Side-chain replacements in a nanobody designed against an IclR-ED domain-containing protein

The starting design is a 121-residue nanobody modelled against an IclR-ED domain-containing protein from a Deltaproteobacteria bacterium. Structures and changes in binding alike are computed here, and none is measured.

Target: MALIDDPTVVASLLTQMEAQLPISAQVTPEVRHMLRARKVLIPAHRRVQIEHVMYAGDEGGIVCGLAFPGSSREAVVISLTHLRIAAAHPLANAIREYQRTRVHKLSQSR

Starting design: QVQLVETGGGSVQAGDSLTLSCAASERISGTYLLGWYRQVPGKEREPVAALITIFGKTNYADSVEGRFTISRDNAKNTMYLRMSSLKPEDTAVYYCAAGRFDHYVSLYDYWGQGTQVTVSS

A model of the two together, with the target as the first chain:
């Protein structure tokens, strides 16, 4: 069975992300649109906080539990591939490489 | 595809306890989010309690923390909201909700029809 994610990369990245939670992020425009359709509104410049991370296998990849300012009680779980991490964050490069690789693998229909 | 049905609502006095139940038509072990919301007529529906199953975490509205407890029983395919020390301002229609992971996101996409809770002073 072909894997989407490299298990070694995932394990290393999860350990590093867990050590640095919460991590500030923005949702992509695609996800903002989906959230708006369900009346969860995030202004374009507003950041969210990643408070939890876990690996959800090939189907989900690394998934994140979010907190929102002003309505932090709203529960949302979202793929790391649909979050943007600030370039200055220590994990920005590792996260971006994970995201790029996973999106590429998913687009290959395998 | 998950159908949710709330039971256990009713009229009680301030200070009483009440437990709401939410039966699901399909197994809830595959859902990432379980939760309770409430709505007072003329106001928007608000979150009360959430169980973020994939992380094993619970969230509560500030107004109910310490008084309400969300839980589940996977064998019975049911989630619960135990409400204690009830106040008149807890009067509302209570909804259970569930969210499955759908490609990139899990949001509360499945809702019950609601059960009325009325708390008299």
């Amino acid at each position: 069975m072909a894997l989407i994610d490299d298990p070694t990369v995932v394990a290393s990245l999860l350990t590093q992300m867990e050590a640095q939670l919460p991590i500030s992020a923005q949702v992509t425009p695609e996800v903002r649109h989906m959230l708006r359709a369900r009346k969860v509104l995030i202004p374009a410049h507003r950041r969210v906080q990643i408070e939890h991370v876990m690996y959800a296998g090939d189907e989900g990849g690394i998934v994140c539990g979010l907190a929102f300012p002003g309505s932090s009680r709203e529960a949302v779980v979202i793929s790391l591939t649909h979050l943007r991490i600030a370039a200055a964050h220590p994990l920005a490069n590792a996260i971006r490489e994970y995201q790029r690789t996973r999106v590429h693998k998913l687009s290959q229909s395998r | 595809q998950v159908q949710l049905v709330e039971t256990g609502g009713g009229s009680v006095q301030a200070g009483d306890s009440l437990t709401l139940s939410c039966a699901a038509s399909e197994r809830i072990s595959g859902t990432y989010l379980l939760g309770w919301y409430r709505q007072v007529p003329g106001k928007e529906r608000e979150p009360v309690a959430a169980l973020i199953t994939i992380f094993g975490k619970t969230n509560y509205a500030d107004s109910v923390e310490g008084r309400f407890t969300i839980s589940r029983d996977n064998a019975k395919n049911t989630m619960y909201l135990r409400m204690s020390s009830l106040k008149p301002e807890d009067t509302a229609v209570y909804y259970c909700a569930a969210g499955r992971f759908d490609h990139y996101v899990s949001l509360y996409d499945y809702w019950g029809q609601g059960t009325q809770v009325t708390v008299s002073s």

Numbering is sequential along each chain, not by an antibody scheme. The binder's CDR3 forms backbone hydrogen bonds with target V77 and S79, on a strand, and reaches the helix bearing M34, L35 and R38, where binder D109 makes a salt bridge with R38. CDR2 covers the target strands around M54 and V63, CDR1 meets target A75 and V77, and the framework touches target R73 and E74. Each step alters the running best, at first this design, and is compared with it.

The first step is I54L, in CDR2, where the isoleucine rests against target M54. Following I54L, the complex is predicted to be less stable, and the starting design stays. No reliable pose emerges. The two side chains are equal in size, so the position of the branch may matter.

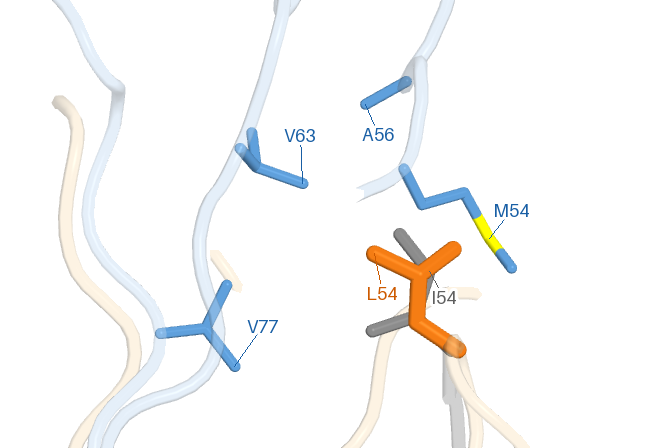
I54L in close-up, with the old side chain gray, the new one orange and target M54, A56, V63 and V77 blue. These views use one predicted model apiece and draw its polar contacts as dashes; the discussion ignores those that don't recur across predictions.

Next is S106A, in CDR3, where the serine's backbone hydrogen-bonds to target V77. The replacement appears to boost predicted binding and enters the running best. Alanine keeps the same bond, so the contacts do not explain the gain. Possibly a methyl group is easier to bury beside a valine than a hydroxyl is.

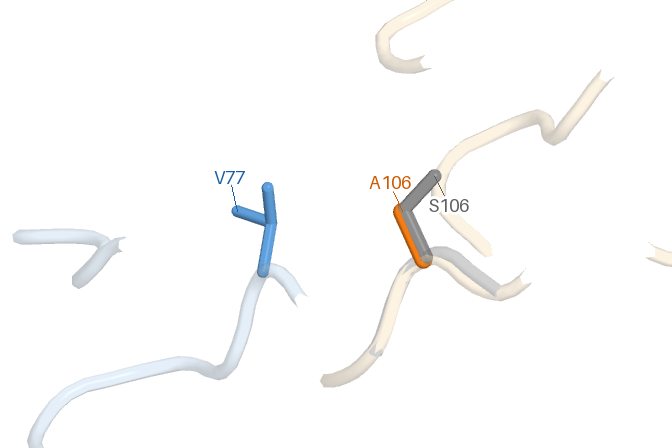
S106A beside target V77.

A106I changes that new alanine, with its backbone bond to target V77. The A106I form is predicted to grip the target far less tightly, and alanine stays. The model cannot place this variant with any certainty. A bulky, branched side chain probably holds apart backbones that need to lie close.

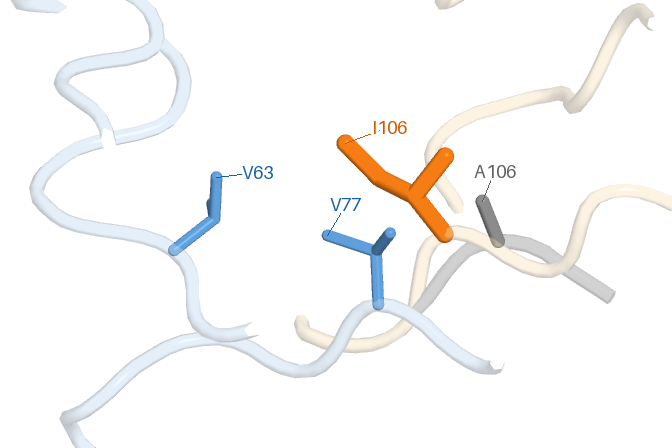
A106I with target V63 and V77.

F101S replaces a CDR3 ring that lies over target G60 and V63. Following F101S, the modelled complex is much less stable, so the replacement is dropped. No dependable pose is found. Glycine leaves the target backbone open to a flat ring, and a small polar serine likely cannot cover that surface.

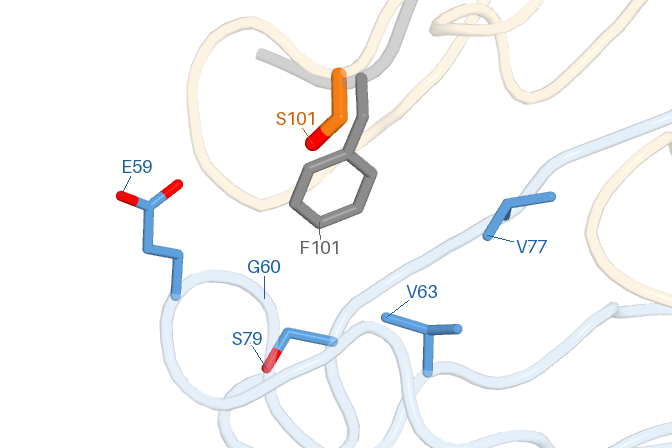
F101S near target E59, G60, V63, V77 and S79.

F55Y adds a hydroxyl to the CDR2 ring that sits among target H52, V53, M54, V63, C64 and G65. It appears to compromise predicted binding severely and is not kept. The pose shifts, leaving the tyrosine against target A56, G57 and E59. Binder Y32 loses target V77, while binder V105 picks up target V31. The original site seems to offer the hydroxyl no room or no partner.

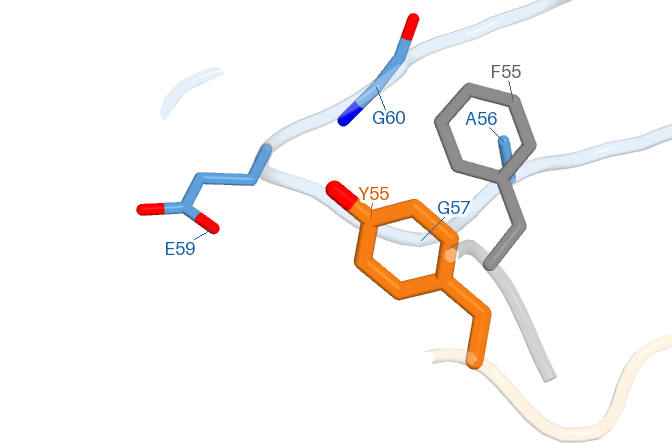
F55Y with target A56, G57, E59 and G60, the old binder laid onto the new pose.

L107K puts a charge on a CDR3 position whose leucine touches target L35, R38 and V76. The lysine form is expected to grip far less tightly, and leucine stays. Its placement is uncertain. A positive charge is plausibly unwelcome among hydrophobic side chains and next to an arginine.

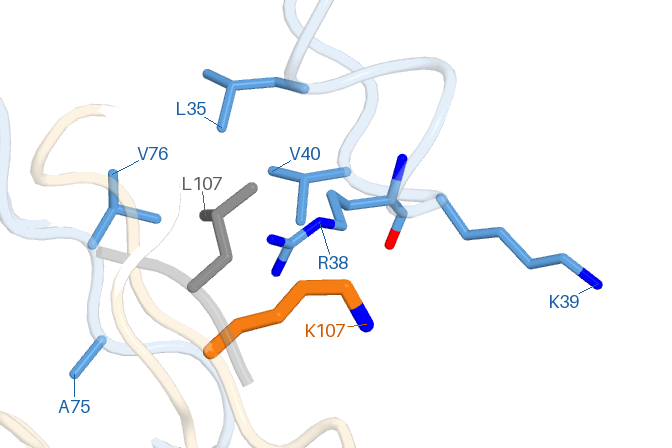
L107K among target L35, R38, K39, V40, A75 and V76.

L107W offers the same site, between target L35, R38 and V76, a large aromatic. Following L107W, the computed complex is less stable, and the running best is unchanged. Tryptophan keeps target R38 and V76 and reaches V40, E74 and A75, but it leaves L35, and binder Y37 loses target E74. The ring may be too broad to settle where leucine does, so wider contact need not mean a better fit.

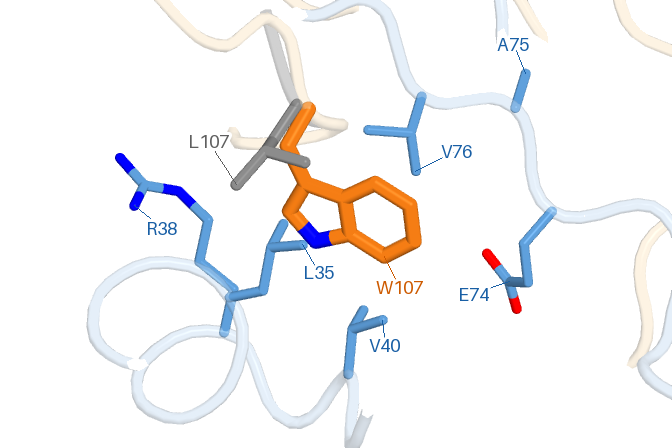
L107W among target L35, R38, V40, E74, A75 and V76.

F101V returns to the ring over target G60 and V63. It appears to compromise predicted binding heavily, so phenylalanine remains. As with serine, no trustworthy pose results. Valine is nonpolar but short, which suggests that this position needs reach or flatness as well as hydrophobicity.

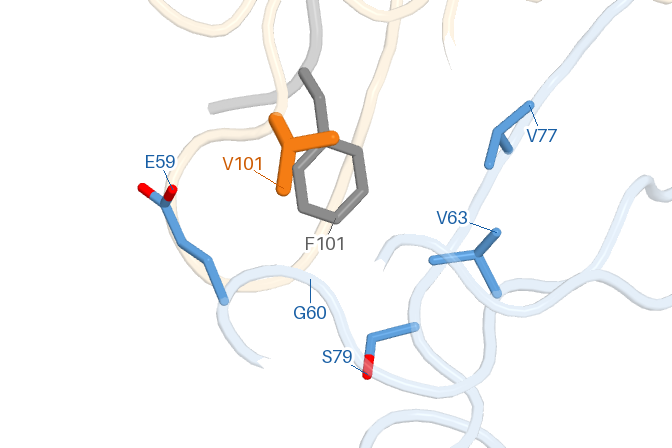
F101V near target E59, G60, V63, V77 and S79.

Y108I replaces a CDR3 tyrosine that touches target A75 in the running best. The Y108I form is predicted to grip less tightly and is set aside. Isoleucine makes no consistent contact with the target, and binder Y37 again loses target E74. The longer ring may both reach the target loop and support the packing nearby.

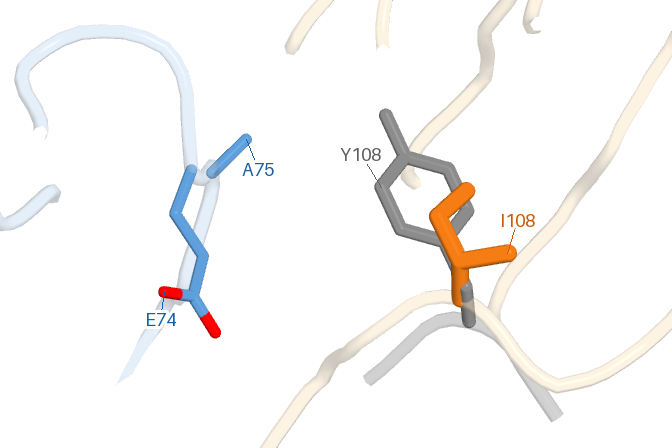
Y108I beside target E74 and A75.

K57H changes a CDR2 lysine that lies against target H52. Following K57H, the complex is predicted to be much less stable, and lysine stays. The histidine lies against target Y55 and A56 and hydrogen-bonds to the backbone of target Y55 and G57. Meanwhile binder Y32, I52 and I54 lose target V77, A75 and M54, respectively. The new bonds apparently do not make up for that lost packing.

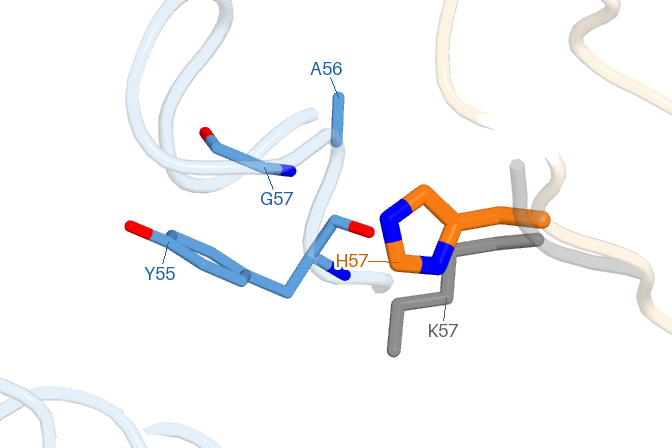
K57H with target Y55, A56 and G57, the old binder laid onto the new pose.

F55I puts an aliphatic side chain in place of the ring spanning target H52 to M54 and V63 to G65. It appears to cut predicted binding sharply and is not carried forward. The model settles on no clear pose. Taken with tyrosine, this suggests a site that needs a side chain both flat and free of polar groups.

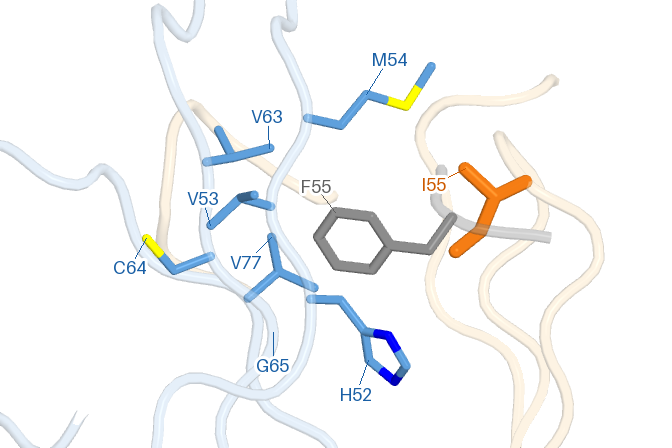
F55I with target H52, V53, M54, V63, C64, G65 and V77, the variant laid onto the earlier design's pose.

L33Y enlarges a CDR1 residue that meets target A75 and V77. The L33Y form is expected to grip far less tightly, so leucine remains. No reliable pose is obtained. A long, rigid ring may not fit in the space over these small nonpolar residues.

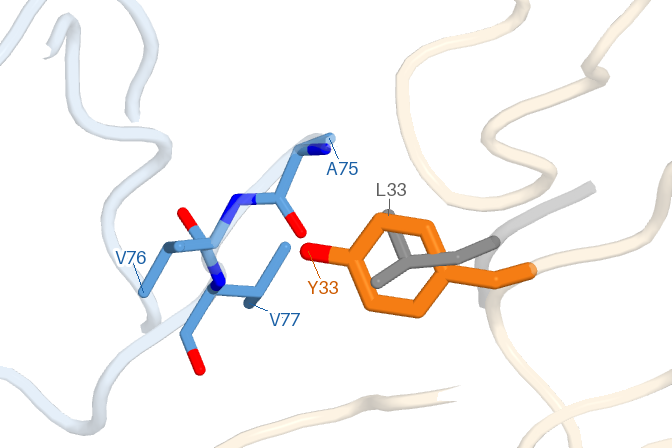
L33Y facing target A75, V76 and V77.

I52F enlarges a CDR2 residue that touches only target A75. Following I52F, the modelled complex is more stable, and F52 joins A106 in the running best. The ring keeps target A75 and extends to target H52, G65 and V77. It probably fills space over the glycine that isoleucine leaves empty.

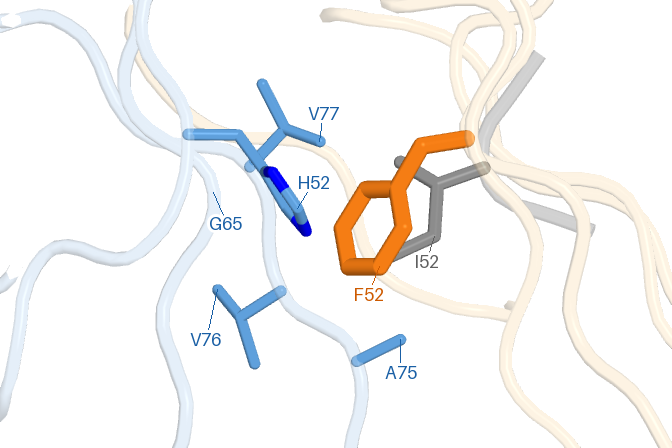
I52F among target H52, G65, A75, V76 and V77.

K57Y tries another ring in place of the lysine beside target H52. It appears to compromise predicted binding greatly and is dropped. The variant has no well-defined pose. Both rings lack the flexibility and firm positive charge of lysine, but the contacts do not show which property matters.

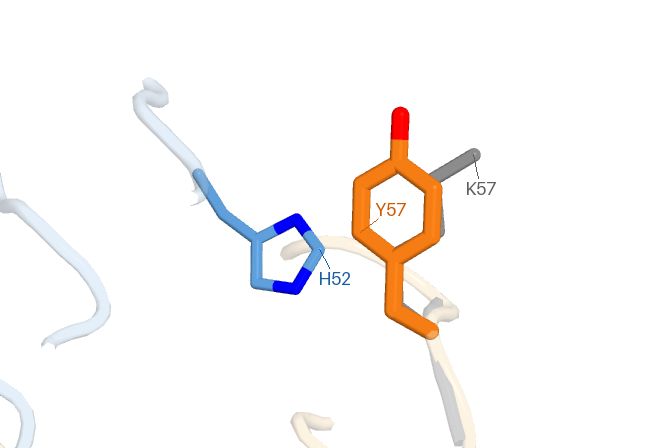
K57Y beside target H52, the variant laid onto the earlier design's pose.

V105R replaces a CDR3 valine that leans on target M34. The arginine form is predicted to grip far less tightly, and valine stays. Its position on the target is unresolved. A long, charged side chain likely suits this hydrophobic spot poorly and could disturb the backbone bonds on either side.

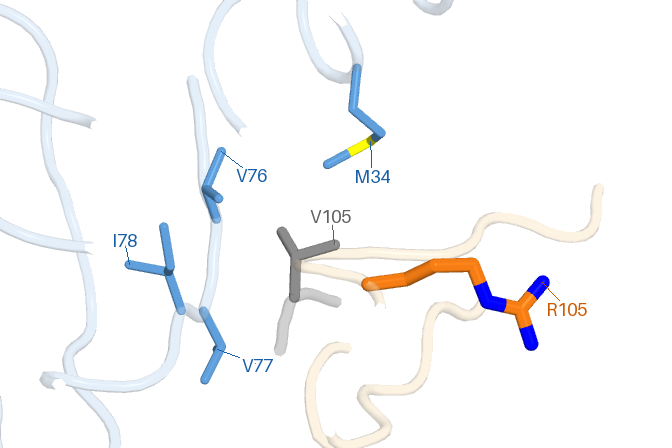
V105R near target M34, V76, V77 and I78, the variant laid onto the earlier design's pose.

Y104W changes a CDR3 tyrosine that touches target V31 and H82 and bonds through its backbone to target S79. Following Y104W, the computed complex is more stable, and the replacement is kept. Tryptophan preserves those contacts and adds target M34 and I78. Binder V105 gives up target M34, and binder N59 gains target F68. The larger ring seems to fill the hydrophobic space between helix and strand more fully.

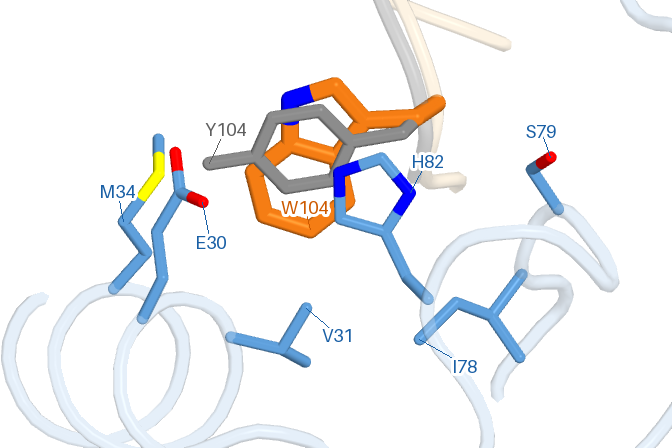
Y104W among target E30, V31, M34, I78, S79 and H82.

L33N changes the CDR1 leucine, which now touches target A75, V76 and V77. It appears to compromise predicted binding badly and is not retained. No dependable pose emerges. Asparagine is close to leucine in size but polar, so with the tyrosine result this points to a need for a medium-sized, nonpolar side chain.

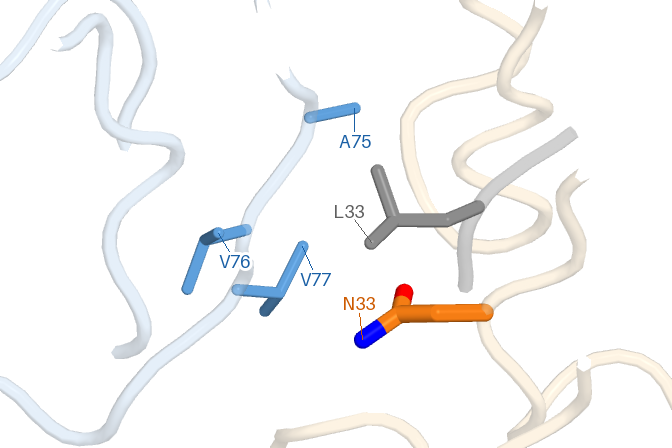
L33N facing target A75, V76 and V77.

The overall best design is I52F+Y104W+S106A. It is predicted to bind far better than the start, and its modelled interface is well defined.

Final design: QVQLVETGGGSVQAGDSLTLSCAASERISGTYLLGWYRQVPGKEREPVAALFTIFGKTNYADSVEGRFTISRDNAKNTMYLRMSSLKPEDTAVYYCAAGRFDHWVALYDYWGQGTQVTVSS

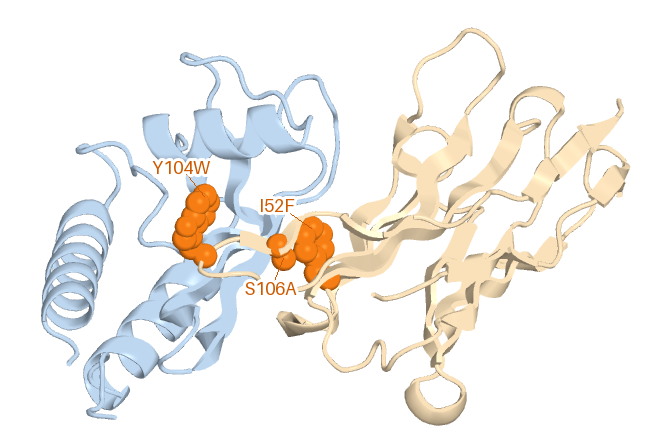
The whole final complex, with the target pale blue, the binder pale orange and the side chains that differ from the start as orange spheres.

The predictions favor a binder that pairs its CDR3 backbone with target V77 and S79 and surrounds that strand with closely fitted hydrophobic side chains. They favor a small alanine at binder 106, tryptophan at 104 between target V31, M34 and I78, and phenylalanines at 52, 55 and 101 over the surface around target G60, V63 and G65. Binder 33 and 107 do best with leucine, 54 with isoleucine, 57 with lysine, 105 with valine and 108 with tyrosine. The salt bridge from binder D109 to target R38 and the hydrogen bonds from binder N59 to target E51 and H52 are present in the final model, but no step tests them.

The predictions disfavor positive charge at binder 105 or 107, polar groups at 33 or 55, non-aromatic side chains in place of the rings at 55, 101 or 108, and rings at 57. Added bulk is favored at 52 and 104, where the target seems to leave room, and is best avoided at 33, 106 and 107.